# An antibody Fv against a ThiS family protein

A lone tryptophan sits on a strand of the target, a ThiS family protein from Bacillota, and both chains of the starting antibody Fv lean against it. All structures and binding outcomes described here are computed predictions, not measurements.

Target: MAKVTVKLFGVMRLDSKISGAQIEIERISDIFNVLNENIKSEAPQEKLLSFNDAVVFVNGERCKKKSFKPSNGDEIWLMSPSSGG

Starting design: VH: DVQLQESGPSLVKPSQTLSLTCSVTGDSIDNDIWSWIRKFPGNRLEYMGYVLIDGESGYNPSLKSRISITRDTSKNQYYLDLNSVTTEDTATYYCANFALYYWGQGTLVTVSA VL: DIVLTQSPATLSVTPGNSVSLSCRASQSIHYLLHWYQQKSHESPRLLIKYATERMSGIPSRFSGSGSGTDFTLSINSVETEDFGMYFCQQPKGFLRTFGGGTKLEIK

Computed backbone of the complex, before any changes:
Amino acid sequence: MAKVTVKLFGVMRLDSKISGAQIEIERISDIFNVLNENIKSEAPQEKLLSFNDAVVFVNGERCKKKSFKPSNGDEIWLMSPSSGG
Amino acid sequence: DVQLQESGPSLVKPSQTLSLTCSVTGDSIDNDIWSWIRKFPGNRLEYMGYVLIDGESGYNPSLKSRISITRDTSKNQYYLDLNSVTTEDTATYYCANFALYYWGQGTLVTVSA
Amino acid sequence: DIVLTQSPATLSVTPGNSVSLSCRASQSIHYLLHWYQQKSHESPRLLIKYATERMSGIPSRFSGSGSGTDFTLSINSVETEDFGMYFCQQPKGFLRTFGGGTKLEIK
Repeated sequence: MAKVTVKLFGVMRLDSKISGAQIEIERISDIFNVLNENIKSEAPQEKLLSFNDAVVFVNGERCKKKSFKPSNGDEIWLMSPSSGG
Repeated sequence: DVQLQESGPSLVKPSQTLSLTCSVTGDSIDNDIWSWIRKFPGNRLEYMGYVLIDGESGYNPSLKSRISITRDTSKNQYYLDLNSVTTEDTATYYCANFALYYWGQGTLVTVSA
Repeated sequence: DIVLTQSPATLSVTPGNSVSLSCRASQSIHYLLHWYQQKSHESPRLLIKYATERMSGIPSRFSGSGSGTDFTLSINSVETEDFGMYFCQQPKGFLRTFGGGTKLEIK
């Protein structure tokens, strides 16, 4: 388990109503489970988060593996790709 | 297999705008954050700024009144514009991804009358 | 506003000897420090990421150590191709910063 800081940006932040959180996880995919439980509880009308819909960065490095195990103190950014319109 | 290539003029006159292009191959620019860095003749490196995957940019405070970094996803390119240049802007300019793992070859830009 | 201070500014070394290069951060950056080599007329090359992780293809004579504010790049048995500039760089947050560099030159 690692204590990490998660930050959401752009559409991901606006749709989830979450700008950031400090959470304890084992792997990147756990972020979505933790945040989605918060969304279900605090903002049940909002869309749930998906790894496949996000571009994930760990300390500024693109992370393509949802199984990646972060370290304590890592900063993880969840971004949406820019799309036309 | 990501490759970056800088292009643009090698000579720019003082007070003009320095404009450079970075062409990215081997990945979509929608999949990373992209950077401009420069190296001055005295071997000092300066991180200039970045453009996010949503098109927002952030800049080194020392440059923020003069700098613009933009992108064009249809061409898989991103750009540097540096306004009102002086001879102190003479440097080798690099494009790179945000993690600074992939670098272009660099292009020397000389600012002189 | 994270400042990286590299020392010494210049290291003169006879090939075969070992050297250590220092990078100090103005505040704790945990393990978030990268080391680059730049030879004349080349782009910077990433040697060590995250303080200790040697990149693929980098000779084992290069190693990184440290955490927090004090970091060291060690080169065991310097070879003639190792001469050039060495930079530390911090990737914390959005604004990347570089140290002032250490020039490694032949004695």

Numbering runs sequentially along each chain, without an antibody scheme. Binder residues are labelled heavy-chain or light-chain, and all others belong to the target. Each variant is made from, and compared with, the working design, meaning the best so far.

## Heavy-chain CDR-H1

Heavy-chain Ile33Phe enlarges a side chain nestled against target Phe57, Trp77 and Met79. The binder is now predicted to bind far less readily, and the isoleucine stays. No reliable pose emerges, so it is only an inference that the ring is too bulky for this hydrophobic patch.

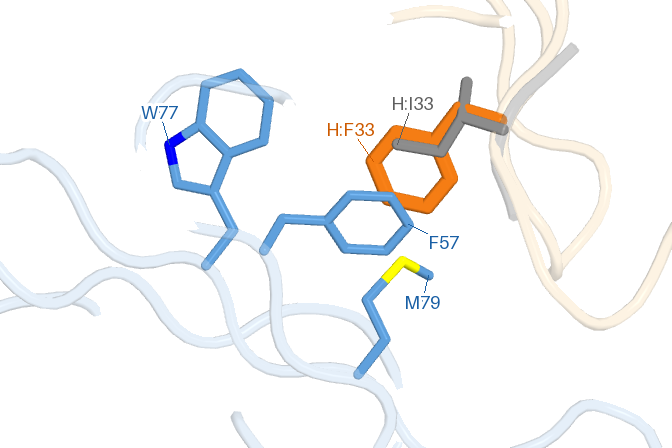
Heavy-chain Ile33Phe, with the old side chain gray, the new one orange, and target Phe57, Trp77 and Met79 blue. Each close-up shows one of several predicted models, with close polar atoms joined by dashes; the description keeps to bonds found in a majority of the models.

Heavy-chain Asp30Asn neutralizes a residue that just grazes Val55. Predicted binding is unchanged, tentatively, and the mutation is not kept. The asparagine only brushes Pro81 and Ser82, suggesting that charge matters little at this edge.

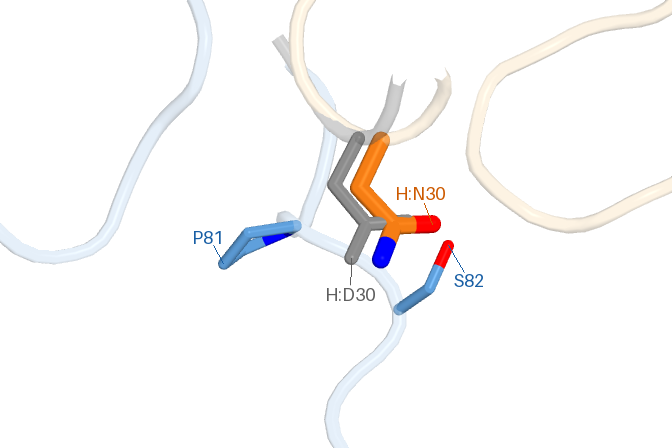
Heavy-chain Asp30Asn beside target Pro81 and Ser82.

## Light-chain tyrosines and the polar loops

Light-chain Tyr50Phe, in CDR-L2, removes the hydroxyl from a residue hydrogen-bonded to Glu61. In the model this appears to compromise binding, so the tyrosine stays. The phenylalanine rests against Asn59, and heavy-chain Ala99 loses contact with Glu61. This polar loop probably favors a hydrogen-bonding partner over a bare ring.

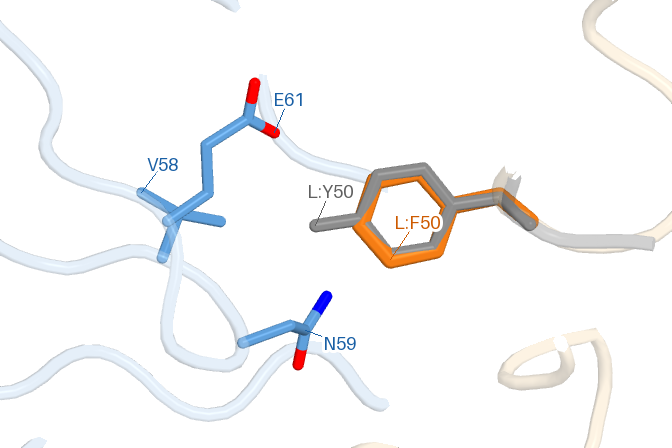
Light-chain Tyr50Phe with target Val58, Asn59 and Glu61.

Light-chain Tyr31Phe makes the same change in CDR-L1, where the tyrosine hydrogen-bonds to Asn59 and Asp74 and lies against Ser71. Computed affinity declines relative to the working design, and the mutation is dropped. The phenylalanine finds no lasting contact, which suggests that a polar tip anchors this side chain.

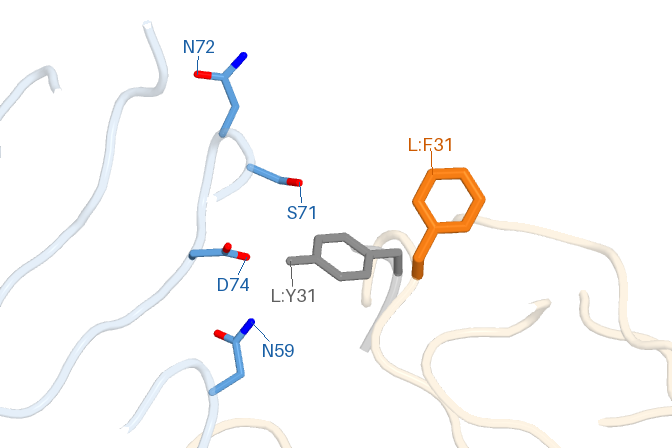
Light-chain Tyr31Phe with target Asn59, Ser71, Asn72 and Asp74.

Light-chain Tyr50Leu replaces Glu61's hydrogen-bond partner with a smaller, aliphatic residue. If this mutation is made, the binder is expected to bind worse, so it is set aside. The leucine has no stable hold on the target, and light-chain Tyr31 loses its bond to Asn59. As with phenylalanine, the missing hydroxyl is a plausible cause.

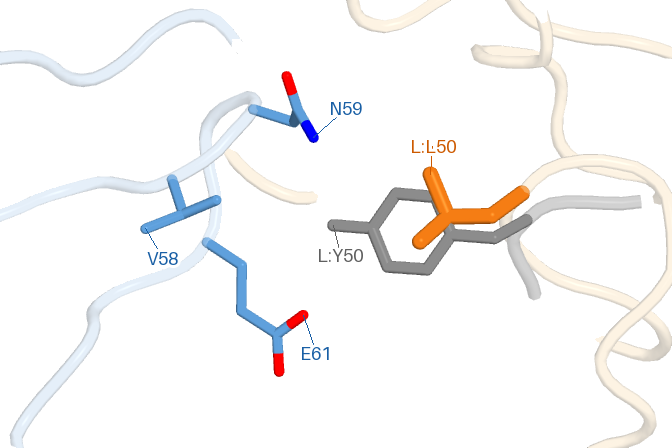
Light-chain Tyr50Leu with target Val58, Asn59 and Glu61.

## Heavy-chain CDR-H2

Heavy-chain Asp54Tyr puts a ring where the aspartate only skims Gly10 and Ser82. Modelled binding is probably indistinguishable from that of the working design, which stands. The tyrosine settles against Met79, while light-chain Tyr31 loses its hydrogen bond to Asn59. The gain and loss may offset each other.

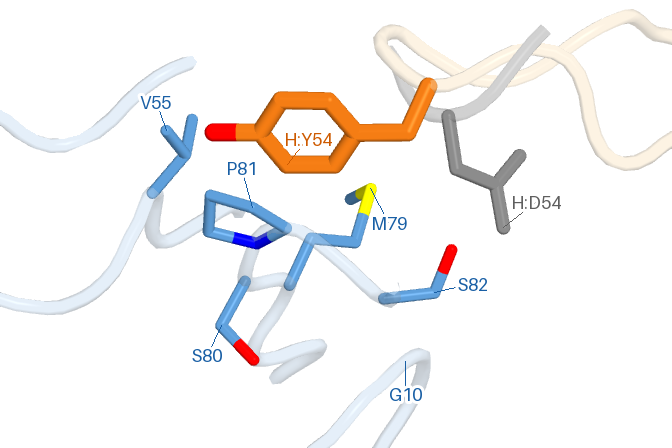
Heavy-chain Asp54Tyr near target Gly10, Met79 and Ser82.

## Around the target's acidic side chains

Light-chain Tyr31Arg brings a positive charge to the position touching Asn59, Ser71 and Asp74. The binder is now predicted to bind more readily, and this variant becomes the working design. The arginine forms a salt bridge with Asp74 and lies against Ser71, hydrogen-bonding to it. Charge pairing probably improves on the tyrosine's hydroxyl, whereas phenylalanine offers no polar group.

The surrounding contacts also shift and may contribute. Light-chain His30 meets Gly73, and light-chain Gly93 gains a backbone hydrogen bond to Glu75. Light-chain Tyr50 switches its bond from Glu61 to Asn59, and light-chain Lys49 loses its salt bridge with Glu61.

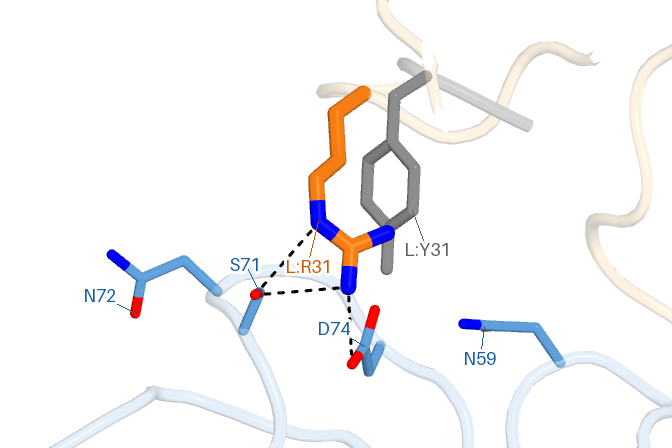
Light-chain Tyr31Arg with target Asn59, Ser71, Asn72 and Asp74.

Heavy-chain Tyr101Phe, in CDR-H3, alters a residue that both presses against Glu61 and hydrogen-bonds to it. Predicted binding is tentatively unchanged, and the tyrosine stays. The ring still touches Glu61, which regains its links to light-chain Lys49 and Tyr50 as the latter gives up its bond to Asn59. These substitute partners may explain why this hydroxyl is dispensable.

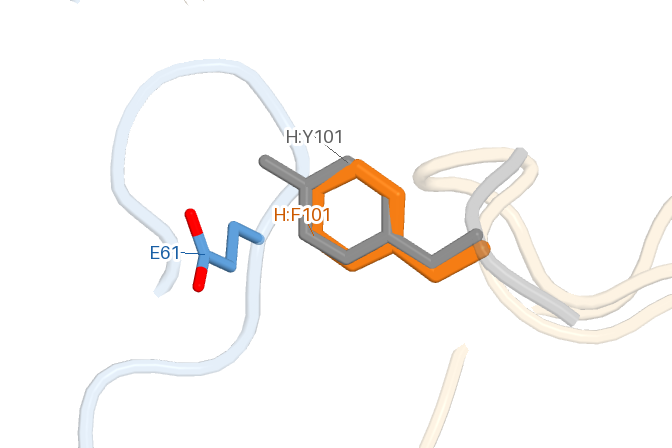
Heavy-chain Tyr101Phe beside target Glu61.

## The flanking loops and the tryptophan

Light-chain His30Tyr places a larger ring at a CDR-L1 position resting on Gly73. In the model this appears to boost binding, and the mutation joins the working design. The tyrosine covers both Asn72 and Gly73. Glycine leaves the loop backbone exposed, which probably suits a broad, flat ring. Elsewhere, heavy-chain Asp30 gains a hydrogen bond to Ser82, and light-chain Pro91 replaces light-chain Leu32 against Asn59.

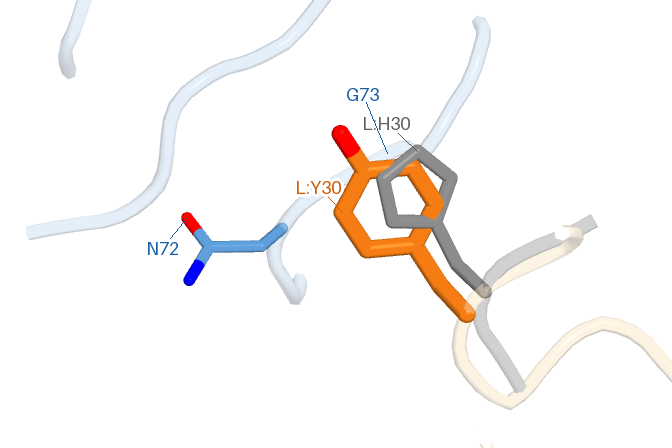
Light-chain His30Tyr with target Asn72 and Gly73.

Heavy-chain Phe98Tyr adds a hydroxyl to the CDR-H3 ring lying against Gly60 and Trp77. Computed affinity is on par with the working design, so the mutation is left out. Both contacts persist, though heavy-chain Ile33 loses touch with Met79. The hydroxyl finds no hydrogen-bond partner on the target, which may be why it adds nothing.

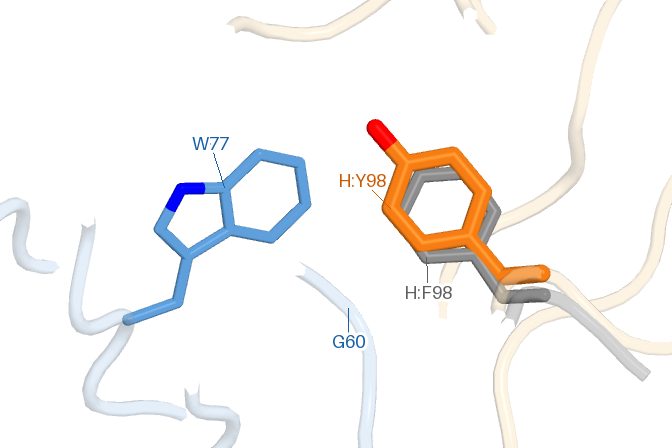
Heavy-chain Phe98Tyr with target Gly60 and Trp77.

Heavy-chain Asp30Leu replaces an aspartate that now touches and hydrogen-bonds to Ser82. With this mutation, the binder is expected to bind about equally well, and the aspartate stays. The leucine hardly reaches Ser82, so that peripheral bond seems to be worth little, perhaps because water competes for it.

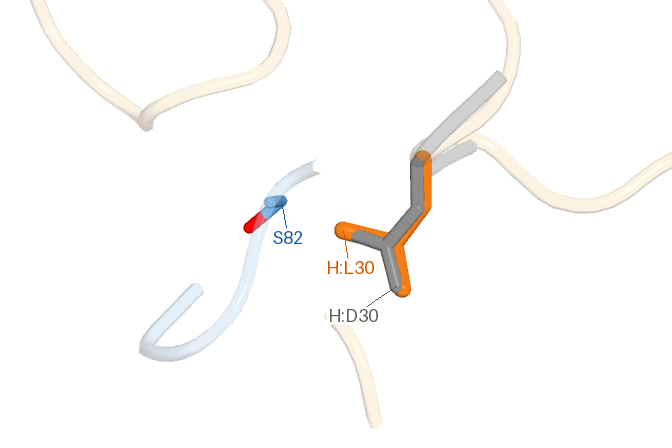
Heavy-chain Asp30Leu beside target Ser82.

Light-chain Leu32Tyr enlarges a CDR-L1 residue in only glancing contact with Asn59, Gly73 and Asp74. Modelled binding is probably looser than in the working design, so the leucine is retained. The tyrosine leans on Asn59 and hydrogen-bonds to Asp74 and to the backbone of Gly73 and Asp74, while heavy-chain Asp27 gains a salt bridge with Lys64. However, light-chain Tyr30 comes off Asn72 and Gly73, and heavy-chain Asp30 no longer sits snugly against Ser82. The new bonds apparently fail to repay the displaced packing.

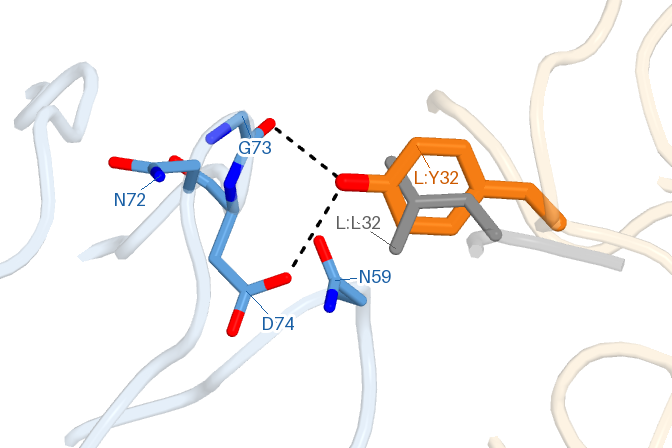
Light-chain Leu32Tyr with target Asn59, Asn72, Gly73 and Asp74.

Light-chain Tyr30Lys exchanges the ring covering Asn72 and Gly73 for a flexible, charged chain. The binder is now predicted to bind less readily, and the tyrosine stays. The lysine merely grazes Gly73, consistent with this loop preferring a flat surface. Light-chain Arg31 also loses its bond to Ser71, heavy-chain Asp30 loses its packing against Ser82, and light-chain Leu32 takes over from light-chain Pro91 at Asn59.

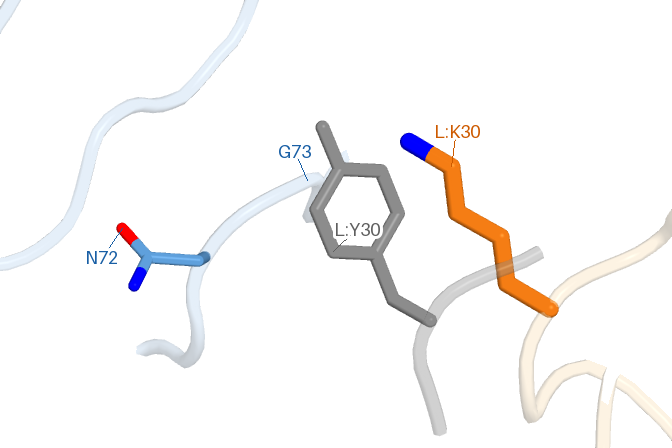
Light-chain Tyr30Lys with target Asn72 and Gly73.

Heavy-chain Phe98His puts a smaller, more polar ring in place of the one touching Gly60 and Trp77. Predicted binding is improved, tentatively, and the mutation is carried forward. The histidine keeps only the Trp77 contact. Heavy-chain Tyr50 now also reaches Trp77 and light-chain Leu32 meets Gly73, although light-chain Arg31 loses its bond to Ser71. The compact ring may let neighbors close around the tryptophan in a way that phenylalanine and tyrosine do not.

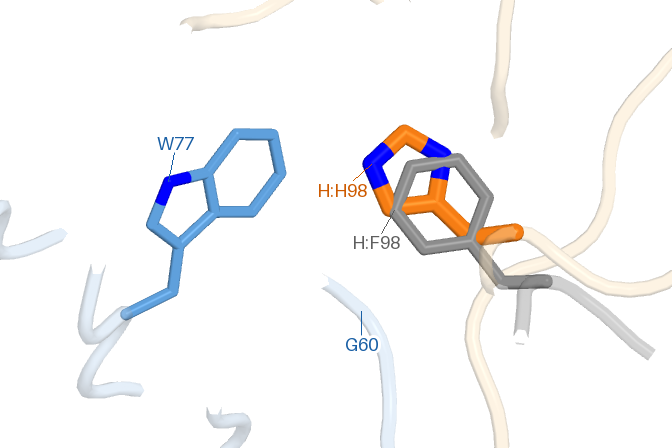
Heavy-chain Phe98His with target Gly60 and Trp77.

Light-chain Tyr30Gly removes the side chain lying across Asn72 and Gly73. In the model this appears to weaken binding, and the mutation is discarded. The glycine makes no persistent contact, again pointing to the value of a ring here. Light-chain Arg31 recovers its bond to Ser71, but heavy-chain Tyr50 loses Trp77 and heavy-chain Leu52 loses Phe9 and Trp77, so the ring may also help seat the whole Fv.

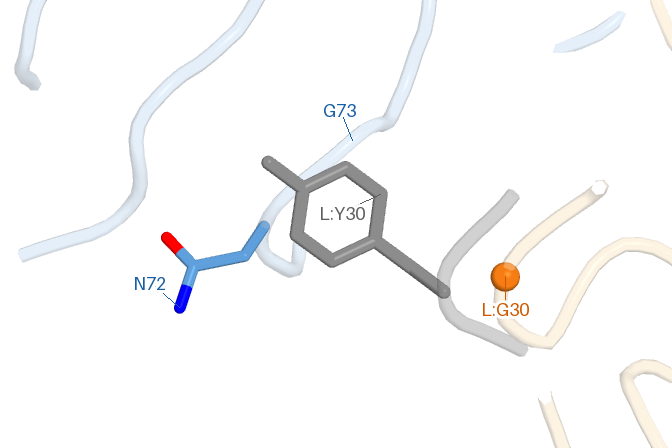
Light-chain Tyr30Gly with target Asn72 and Gly73.

Heavy-chain Asn31Asp adds a negative charge to a CDR-H1 position that now only brushes Phe57 and Arg62. Modelled binding is probably indistinguishable from that of the working design, and the asparagine stays. The aspartate touches both just as lightly and forms no salt bridge with Arg62, the likely reason the charge gains nothing. Light-chain Tyr50 loses its packing against Asn59.

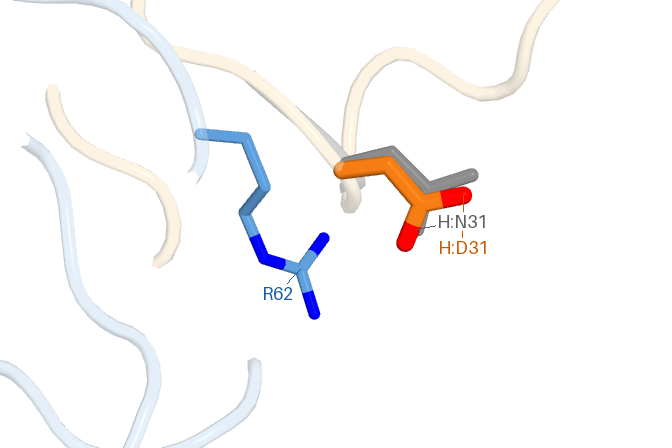
Heavy-chain Asn31Asp beside target Arg62.

## The whole interface

The best design combines light-chain His30Tyr/Tyr31Arg with heavy-chain Phe98His and is predicted to bind far better than the starting design.

Final design: VH: DVQLQESGPSLVKPSQTLSLTCSVTGDSIDNDIWSWIRKFPGNRLEYMGYVLIDGESGYNPSLKSRISITRDTSKNQYYLDLNSVTTEDTATYYCANHALYYWGQGTLVTVSA VL: DIVLTQSPATLSVTPGNSVSLSCRASQSIYRLLHWYQQKSHESPRLLIKYATERMSGIPSRFSGSGSGTDFTLSINSVETEDFGMYFCQQPKGFLRTFGGGTKLEIK

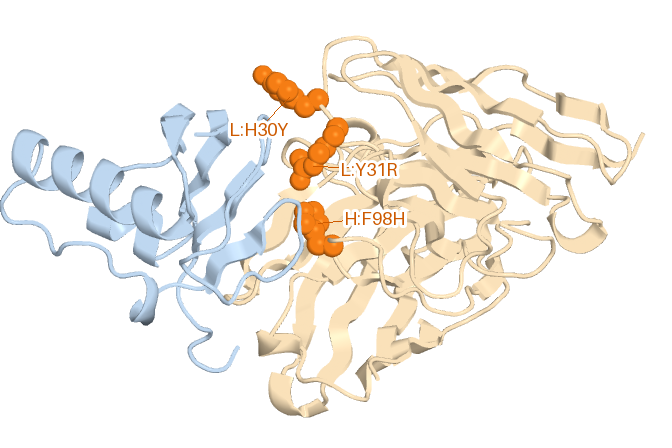
The final complex, with the target pale blue, the binder pale orange and the mutated side chains as orange spheres.

The predictions favor close packing around target Trp77 and its hydrophobic neighbors Phe9, Phe57 and Met79. Heavy-chain Ile33, Tyr50, Leu52, Ile53 and His98 supply it, together with light-chain Phe94. Extra bulk does not help: phenylalanine is very costly at heavy-chain 33, and histidine outperforms the larger rings at heavy-chain 98.

Along the polar loops, they favor a broad ring at light-chain 30 over Asn72 and Gly73, arginine at light-chain 31 facing Asp74, and a hydrogen-bonding tyrosine at light-chain 50. They argue against nonpolar residues at light-chain 31 and 50, lysine or glycine at light-chain 30, and a bulky tyrosine at light-chain 32, despite its extra hydrogen bonds. Heavy-chain positions 30, 31, 54 and 101 tolerate the mutations tried, with no predicted gain.